The target was an ATP-dependent zinc protease from a Candidatus Woesearchaeota archaeon, possibly a single domain of it.

Target sequence: MKRPTIGLSEKVKIQGREVAAKVDTGASRCSIDLNLAAVLHLGPIIGIRDYRNAHGTTTRPVIRAKLEVGGKRFNAIFNVVDRKRLKYKVLIGESIIRRGKFIIDPIRK

Starting minibinder: LEEMYEEIKKAYAKLRAAKTKEERREVQSELLRLIHAFVKVLDELAKLSPSSKAEANSWYKRLRKLIKEDHAKMEAKAAQ

In silico complex, binder last:
């Protein structure tokens, strides 16, 4: 039984809408850009949670959304954060990488 | 801060009153933007001083309670 392979970036679907996502083994959970989440009308907000990084702690709203990545479908939890200045509006975190049993190939296009 | 919190409460009231999927979708997007903006302000407030951090923590607690209460109200309505 072979584990599916994904790259460092992938086309994913969020609630049926195709977007480019960064695959990030350094993030425990998924993230989605505020504007994209609002355009897709994601909700309800299920809470607010603290997120730590090198610059300190931020608090972010949390939602669930249908995610398709690597040929697999998930009901995934996303924190909502302003990513308007970043290339990738969606980040795929470690929890989804584990749940999908993905192998990550850093030279995959 | 109090004005931003009141806007969030108004948006939740609109969500409970919404009669169509489209109304609910629009209000959900509004809520997302309002709550994101509010917690961003609270994050900055929490950095200014110990008393400002205590104030921000009080607001986080109030917001968490509001979110939880709205979920309870919406679940009760859906069960009817």
């Amino acid at each position: 039984m072979k584990r599916p392979t994904i790259g460092l970036s992938e086309k994913v679907k969020i609630q049926g809408r195709e977007v480019a996502a960064k695959v990030d083994t350094g993030a425990s959970r998924c993230s989605i850009d505020l504007n994209l989440a609002a355009v897709l009308h994601l909700g309800p907000i299920i809470g607010i949670r603290d997120y730590r990084n090198a610059h300190g702690t931020t608090t972010r709203p949390v939602i669930r959304a249908k995610l398709e990545v690597g040929g697999k479908r998930f009901n995934a939890i996303f924190n909502v954060v302003d990513r308007k200045r970043l290339k990738y509006k969606v980040l795929i975190g470690e929890s989804i990488i584990r749940r999908g049993k993905f192998i990550i190939d850093p030279i995959r296009k | 801060l109090e004005e931003m919190y009141e806007e969030i409460k108004k948006a939740y009231a609109k969500l409970r009153a919404a009669k169509t999927k489209e109304e609910r979708r629009e209000v959900q997007s509004e809520l997302l933007r309002l709550i994101h903006a509010f917690v961003k302000v609270l994050d900055e407030l929490a950095k200014l001083s110990p008393s400002s951090k205590a104030e921000a923590n009080s607001w986080y607690k109030r917001l968490r309670k509001l979110i939880k209460e709205d979920h309870a109200k919406m679940e009760a309505k859906a069960a009817q």

All structures and outcomes here came from a prediction model, with no laboratory measurement behind any of them.

## Candidate 1: R64S

On the binder's third helix, R64 lay against target I48 and formed a salt bridge with target D50. With serine there, computed binding went down. S64 only grazed I48, and binder V39 lost touch with that residue too. Serine probably lacked both the length to cover I48 and the charge to pair with D50. The starting design remained the baseline.

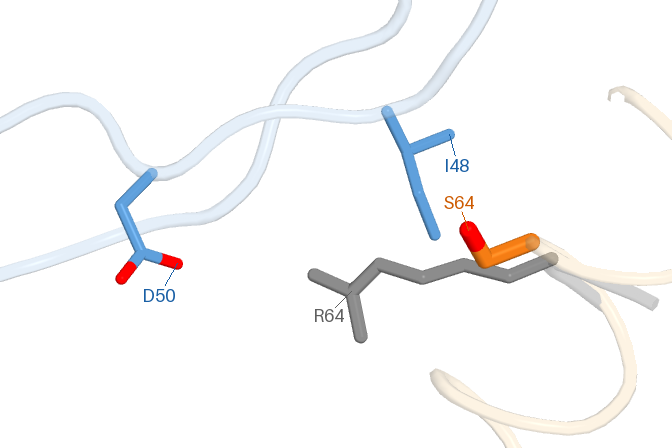
Binder edit R64S beside target I48 and D50, with the old side chain in gray, the new one in orange and target residues in blue. In every panel, a dashed line is a polar contact in that particular model; the text counts only contacts that most of the models share.

## Candidate 2: Q28H+R33V+D43L+I67A

On the binder's second helix, Q28 touched target G43, R33 hydrogen-bonded to target N35 and touched A38, and D43 hydrogen-bonded to target T59 beside T58. Binder I67 rested on target G47. The candidate came out far behind in the prediction and was dropped. The model could not place it reliably, so no contacts explained the result, although leucine could not have supplied D43's side-chain hydrogen bonds.

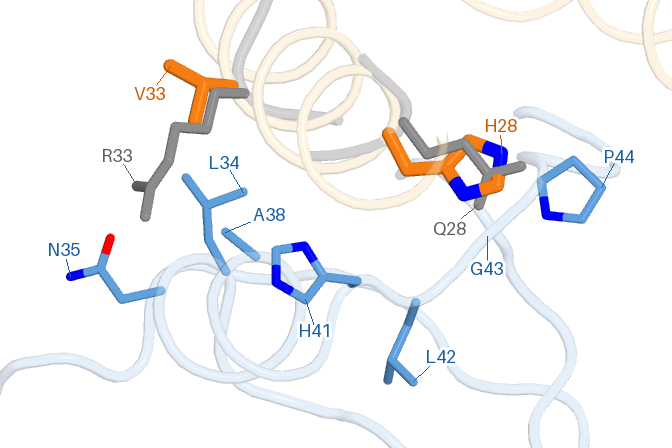
Binder edits Q28H and R33V with target N35, A38, H41 and G43.

## Candidate 3: L32M+R33K+L63T+I67Q

Binder L32 sat in a hydrophobic patch formed by target L34, A37, I45, P61 and V80. Binder R33, L63 and I67 met target N35, I48 and G47, respectively. The modelled interaction got weaker, and the baseline stood.

Of that patch, M32 kept only A37. Binder K33 moved to target L34, T63 stayed on target I48, and Q67 hydrogen-bonded to the target's I45 backbone. Poorer filling of the patch was a plausible cause, though no edit was isolated.

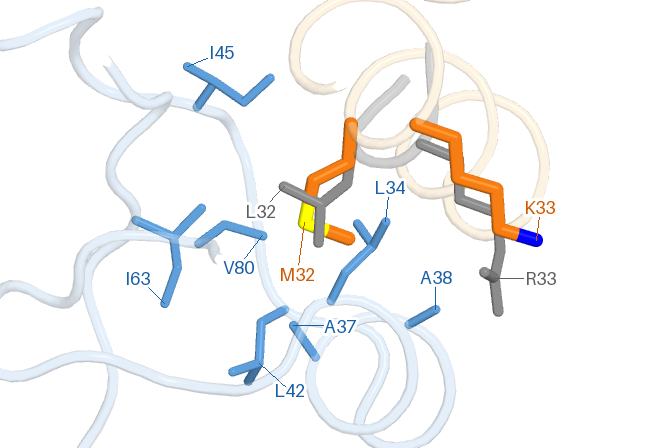
Binder edits L32M and R33K with target L34, A37, A38, I45 and V80.

## Candidate 4: Q28R

Binder Q28 lay against G43 in a target loop. Arginine left predicted affinity essentially unchanged and was not kept. It stretched along target H41, L42 and G43 but formed no salt bridge, suggesting that extra reach with a charged tip offered little here.

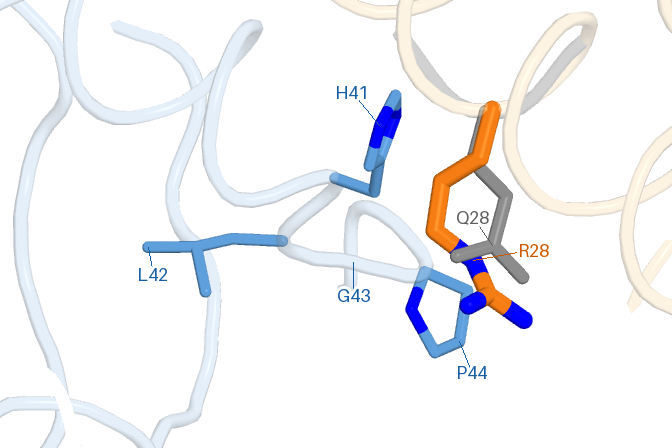
Binder edit Q28R along target H41, L42, G43 and P44.

## Candidate 5: E26D+Q28Y+I35M+D43F

Binder E26 brushed target H41, Q28 touched target G43, I35 covered target I45 and P61, and D43 hydrogen-bonded to target T59. Computed binding fell sharply, so the edits were discarded.

Binder Y28 hydrogen-bonded to the target backbone at L42 and G43, M35 kept isoleucine's partners, and D26 made no lasting contact. Binder F43 lay on target T57 and T58 without the bonds to T59, while binder R25 and S29 lost their hydrogen bonds to the target. Giving up the polar anchor at T59 may have outweighed the gains along the loop.

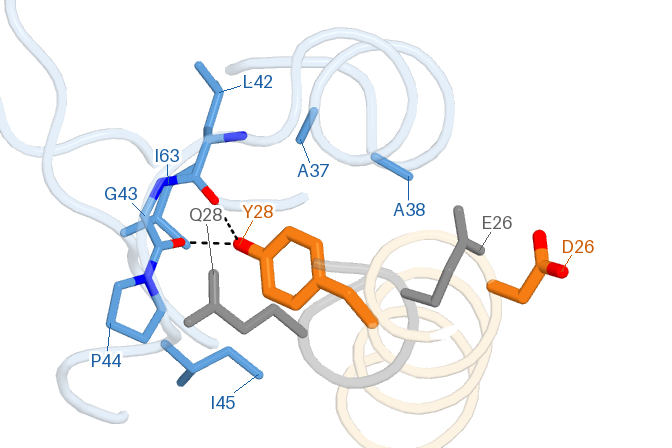
Binder edits Q28Y and E26D with target A38, L42, G43 and P44.

## Candidate 6: R25Y+L32Y+R33N+I35V

Binder R25 made a backbone hydrogen bond with target H41, and R33 bonded to target N35. Binder L32 and I35 shared target I45 and P61. This set was expected to reduce affinity and was not adopted.

Binder Y25 still touched target H41, V35 retained isoleucine's partners, and N33 only skimmed target L34. Binder Y32 reached target I63 and the backbone of L42 and G43, but left L34 and P61. Binder Q28 and S29 also lost contacts, hinting that the larger ring had displaced the helix.

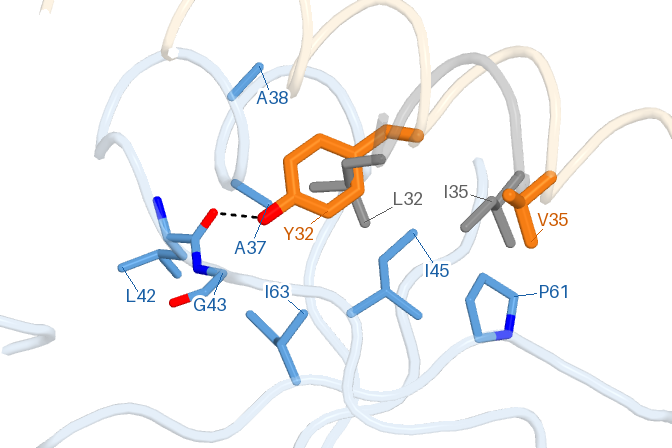
Binder edits L32Y and I35V with target L42, G43, I45, P61 and I63.

## Candidate 7: R25Y+E26F+S29A+R33T

These binder residues lined one end of the interface: R25 and S29 hydrogen-bonded to target H41, E26 grazed it, S29 also bonded to the target's A38 backbone, and R33 bonded to target N35. The candidate came out about level in the prediction, leaving the baseline in place.

Binder Y25 stayed on target H41, A29 and T33 made only glancing contacts, and F26 had no consistent partner. The original hydrogen bonds at this end thus seemed dispensable, perhaps because water competes well for such groups. Even the salt bridge from binder R64 to target D50 vanished without a net cost.

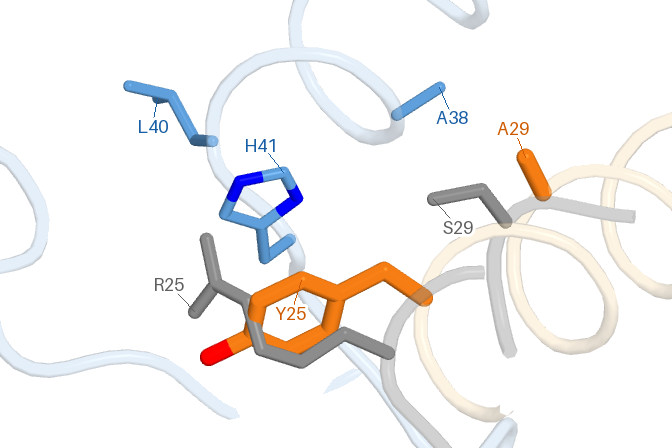
Binder edits R25Y and S29A with target A38, L40 and H41.

## Candidate 8: L32I+D43F+L63F+R64F

Binder L32 filled the hydrophobic patch, D43 bonded to target T59, and L63 and R64 covered target I48, with R64 also pairing with target D50. The modelled interaction became much weaker, and the set was rejected. No trustworthy arrangement of the complex emerged. Crowding by the new rings and the loss of polar partners for T59 and D50 were possible causes, but could not be checked.

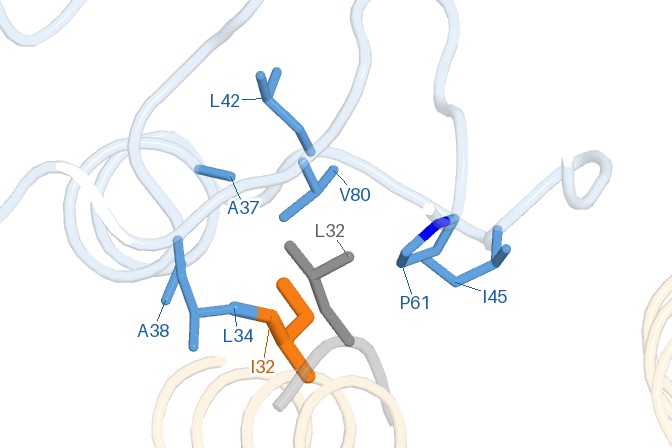
Binder edit L32I with target L34, A37, I45, P61 and V80.

## Candidate 9: Y60K

Y60, on the binder's third helix, leaned against target T59. Lysine there was expected to enhance affinity, and this candidate became the baseline.

K60 lay across target I48 and T59, hydrogen-bonded to T59 and took over the salt bridge to target D50 from binder R64. Lysine probably suited this spot because its carbon chain could cover hydrophobic surface while its charged tip served both the hydroxyl and the carboxylate.

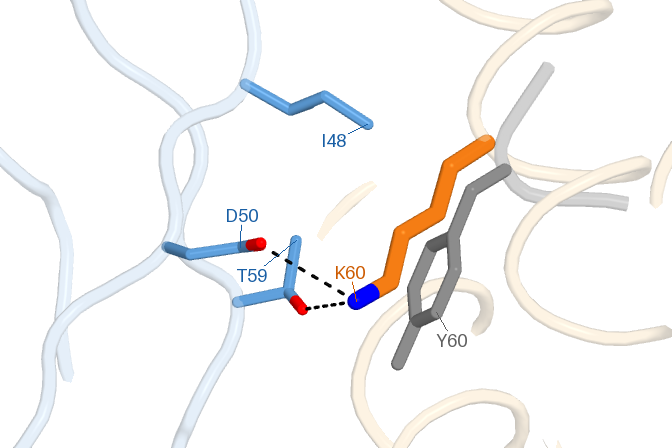
Binder edit Y60K with target I48, D50 and T59.

## Candidate 10: S29Y+L32E+R33M+K60L

Binder S29 bonded to target A38 and H41, L32 occupied the hydrophobic patch, R33 bonded to target N35, and K60 engaged target I48, D50 and T59. Computed binding dropped steeply, and the Y60K baseline was retained.

Binder Y29 and M33 touched target A38 and L34, respectively, without hydrogen bonds. Binder E32 held only target I45, while L60 still covered target I48 and T59 but made no polar bonds. A carboxylate in the hydrophobic patch and the loss of lysine's charge probably both hurt.

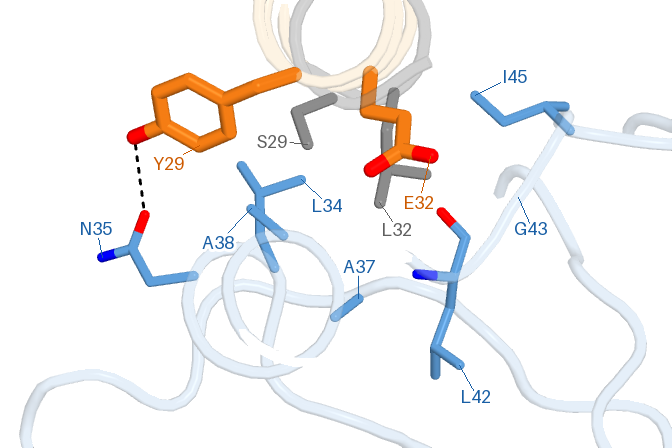
Binder edits L32E and S29Y with target L34, A37, A38 and I45.

## Candidate 11: Y12M+R25M+K60R+R64K

Y12, on the binder's first helix, grazed target I45, and binder R25 met target H41. Binder K60 spanned target I48, D50 and T59, while R64 touched I48 and bonded to its backbone. The candidate fell behind in the prediction and was set aside.

Binder M12 had no persistent contact, and M25 preserved the interactions with H41. Binder R60 kept only the hydrogen bond to T59, leaving K64 to pair with D50. Conserving charge was apparently not enough, possibly because arginine fitted less well against I48 and T59.

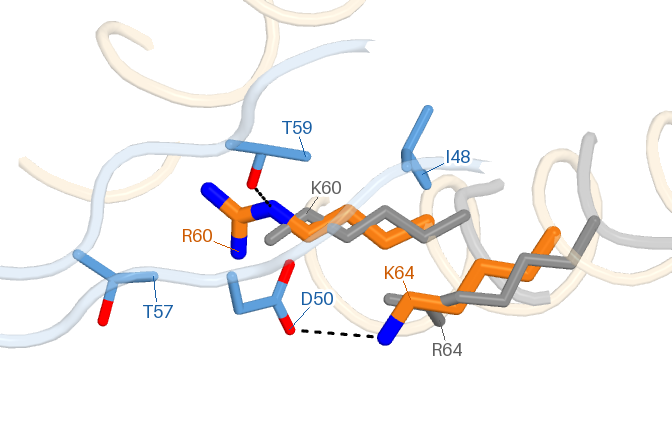
Binder edits K60R and R64K with target I48, D50, T57 and T59.

## Candidate 12: V39T

Binder V39 rested against target I48 and T59. With the similarly shaped threonine, the modelled interaction held steady, and the baseline kept valine. T39 gained a hydrogen bond to the T59 backbone but let go of I48, and binder D43 lost its bond to the T59 side chain. The gains and losses appeared to cancel.

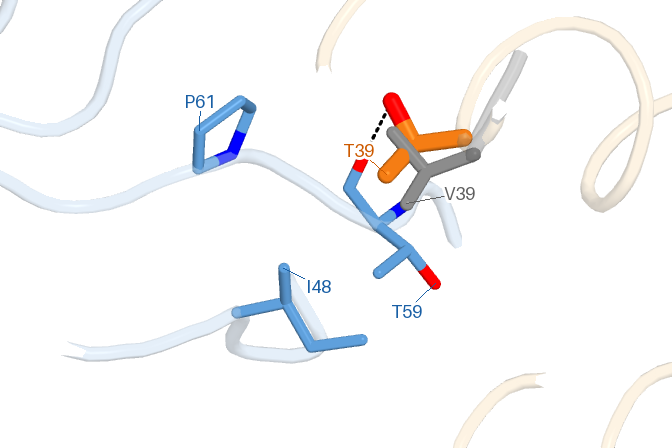
Binder edit V39T with target I48, T59 and P61.

## Candidate 13: R25L+L32H+D43V+H71K

Binder R25 met target H41, L32 filled the hydrophobic patch, and D43 bonded to target T59. Binder H71 touched target I46 and bonded to the I45 backbone. The combination was expected to reduce affinity greatly and went no further.

Binder H32 bonded to the target's L42 backbone but kept only I45 from the patch. Binder L25 and V43 stayed in contact without hydrogen bonds, and K71 found no stable partner. Weakening the patch and the T59 anchor together was a likely cause.

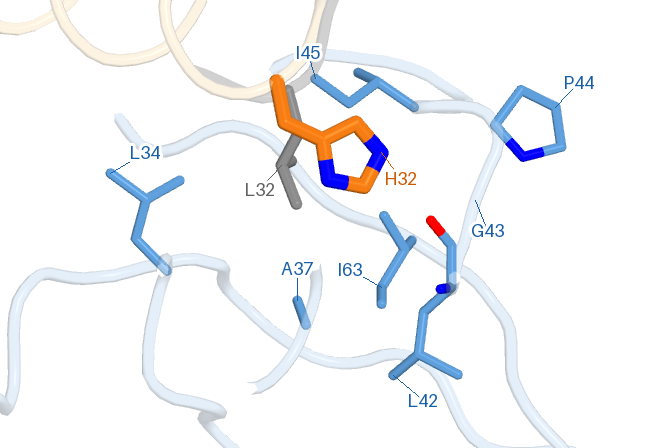
Binder edit L32H with target L34, A37, L42, I45 and I63.

## Candidate 14: L32Y

This edit changed only binder L32, which sat among target L34, A37, I45, P61 and V80. The candidate finished far behind in the prediction, so leucine stayed.

Y32 touched more of the target, adding A38, I63 and a hydrogen bond to the L42 backbone, but it left P61. Binder S29 came away from target A38, and binder R25 lost its bond to target H41. As in candidate 6, the ring seemed too large to let the helix settle, and here the cost could be assigned to tyrosine alone.

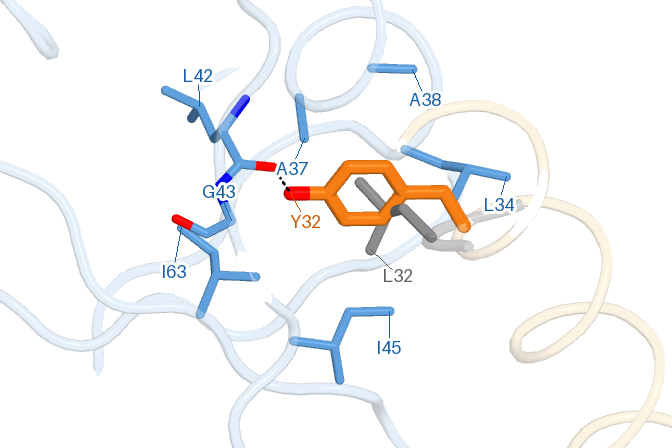
Binder edit L32Y with target L34, A37, A38, L42, I45 and I63.

## Candidate 15: R25G+Q28L+H36F+H71Q

Binder R25 and Q28 met the target loop at H41 and G43, H36 lay against target L34 and P61, and H71 met target I45 and I46. Computed binding went up, and all these edits joined Y60K in a new baseline.

Binder F36 kept L34 and P61 and extended to target V80, V81 and D82. Binder L28 spread over target H41, G43 and P44, Q71 bonded to the target's I46 backbone, and G25 all but lost contact. Broader nonpolar coverage by F36 and L28 was a plausible explanation, though neither was tested alone.

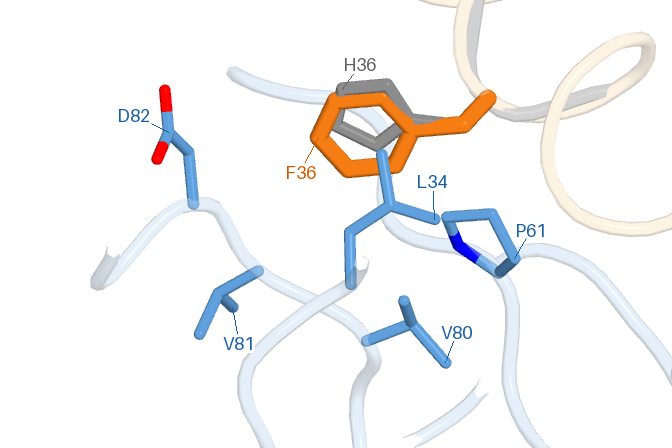
Binder edit H36F with target L34, P61, V80, V81 and D82.

## Candidate 16: S29F+F36Y+K60L+L63R

Binder S29 bonded to the target's A38 backbone, and F36 covered the surface from target L34 to V81 and D82. Binder K60 engaged target I48, D50 and T59, and L63 touched I48. The modelled interaction weakened severely, and the edits were not kept. The model found no dependable placement, leaving the cause unresolved. Like candidate 10, this one combined an aromatic ring at binder position 29 with the loss of K60.

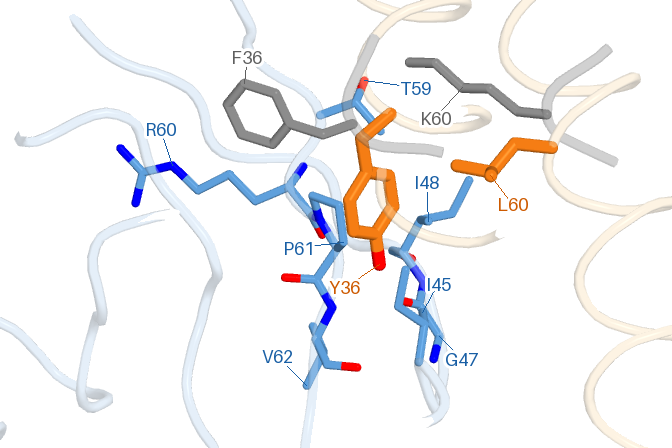
Binder edits F36Y and K60L, laid onto the earlier design's pose, with target I48, T59, R60 and P61.

## What the predictions favored

Candidate 15 was the best design overall, carrying R25G+Q28L+H36F+Y60K+H71Q. It came out ahead of the start in the prediction, with a confidently modelled interface.

Final sequence: LEEMYEEIKKAYAKLRAAKTKEERGEVLSELLRLIFAFVKVLDELAKLSPSSKAEANSWKKRLRKLIKEDQAKMEAKAAQ

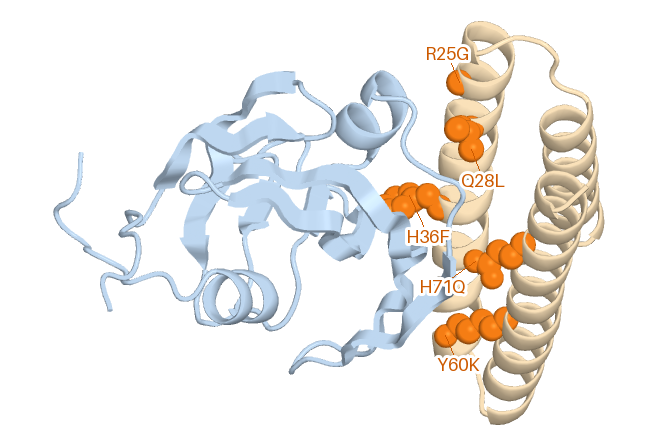
The whole final complex, with the target in pale blue, the binder in pale orange and side chains that differ from the start as orange spheres.

The predictions favored a close nonpolar fit to the target surface around L34, A37, I45, P61 and V80. Binder position 32 did best with leucine: every candidate that replaced it fell behind, although only tyrosine was tested alone. Binder I35 and F36 completed this cover, and L28 lay along the neighboring target loop.

On the target's strands, the predictions favored covering I48 while giving D50 and T59 polar partners. Lysine at binder position 60 did all of this and was the only edit to raise computed binding by itself. It was supported by binder D43 hydrogen-bonding to target T59, valine or threonine at binder position 39, and binder L63 and a long side chain at 64 over target I48. Binder positions 25, 26 and 33 appeared more forgiving.

The changes to avoid, by these predictions, were bulky or polar residues at binder position 32 and serine at 64. Hydrophobic replacements for binder D43 or K60 and aromatic rings at position 29 also accompanied large predicted losses, though always alongside other edits.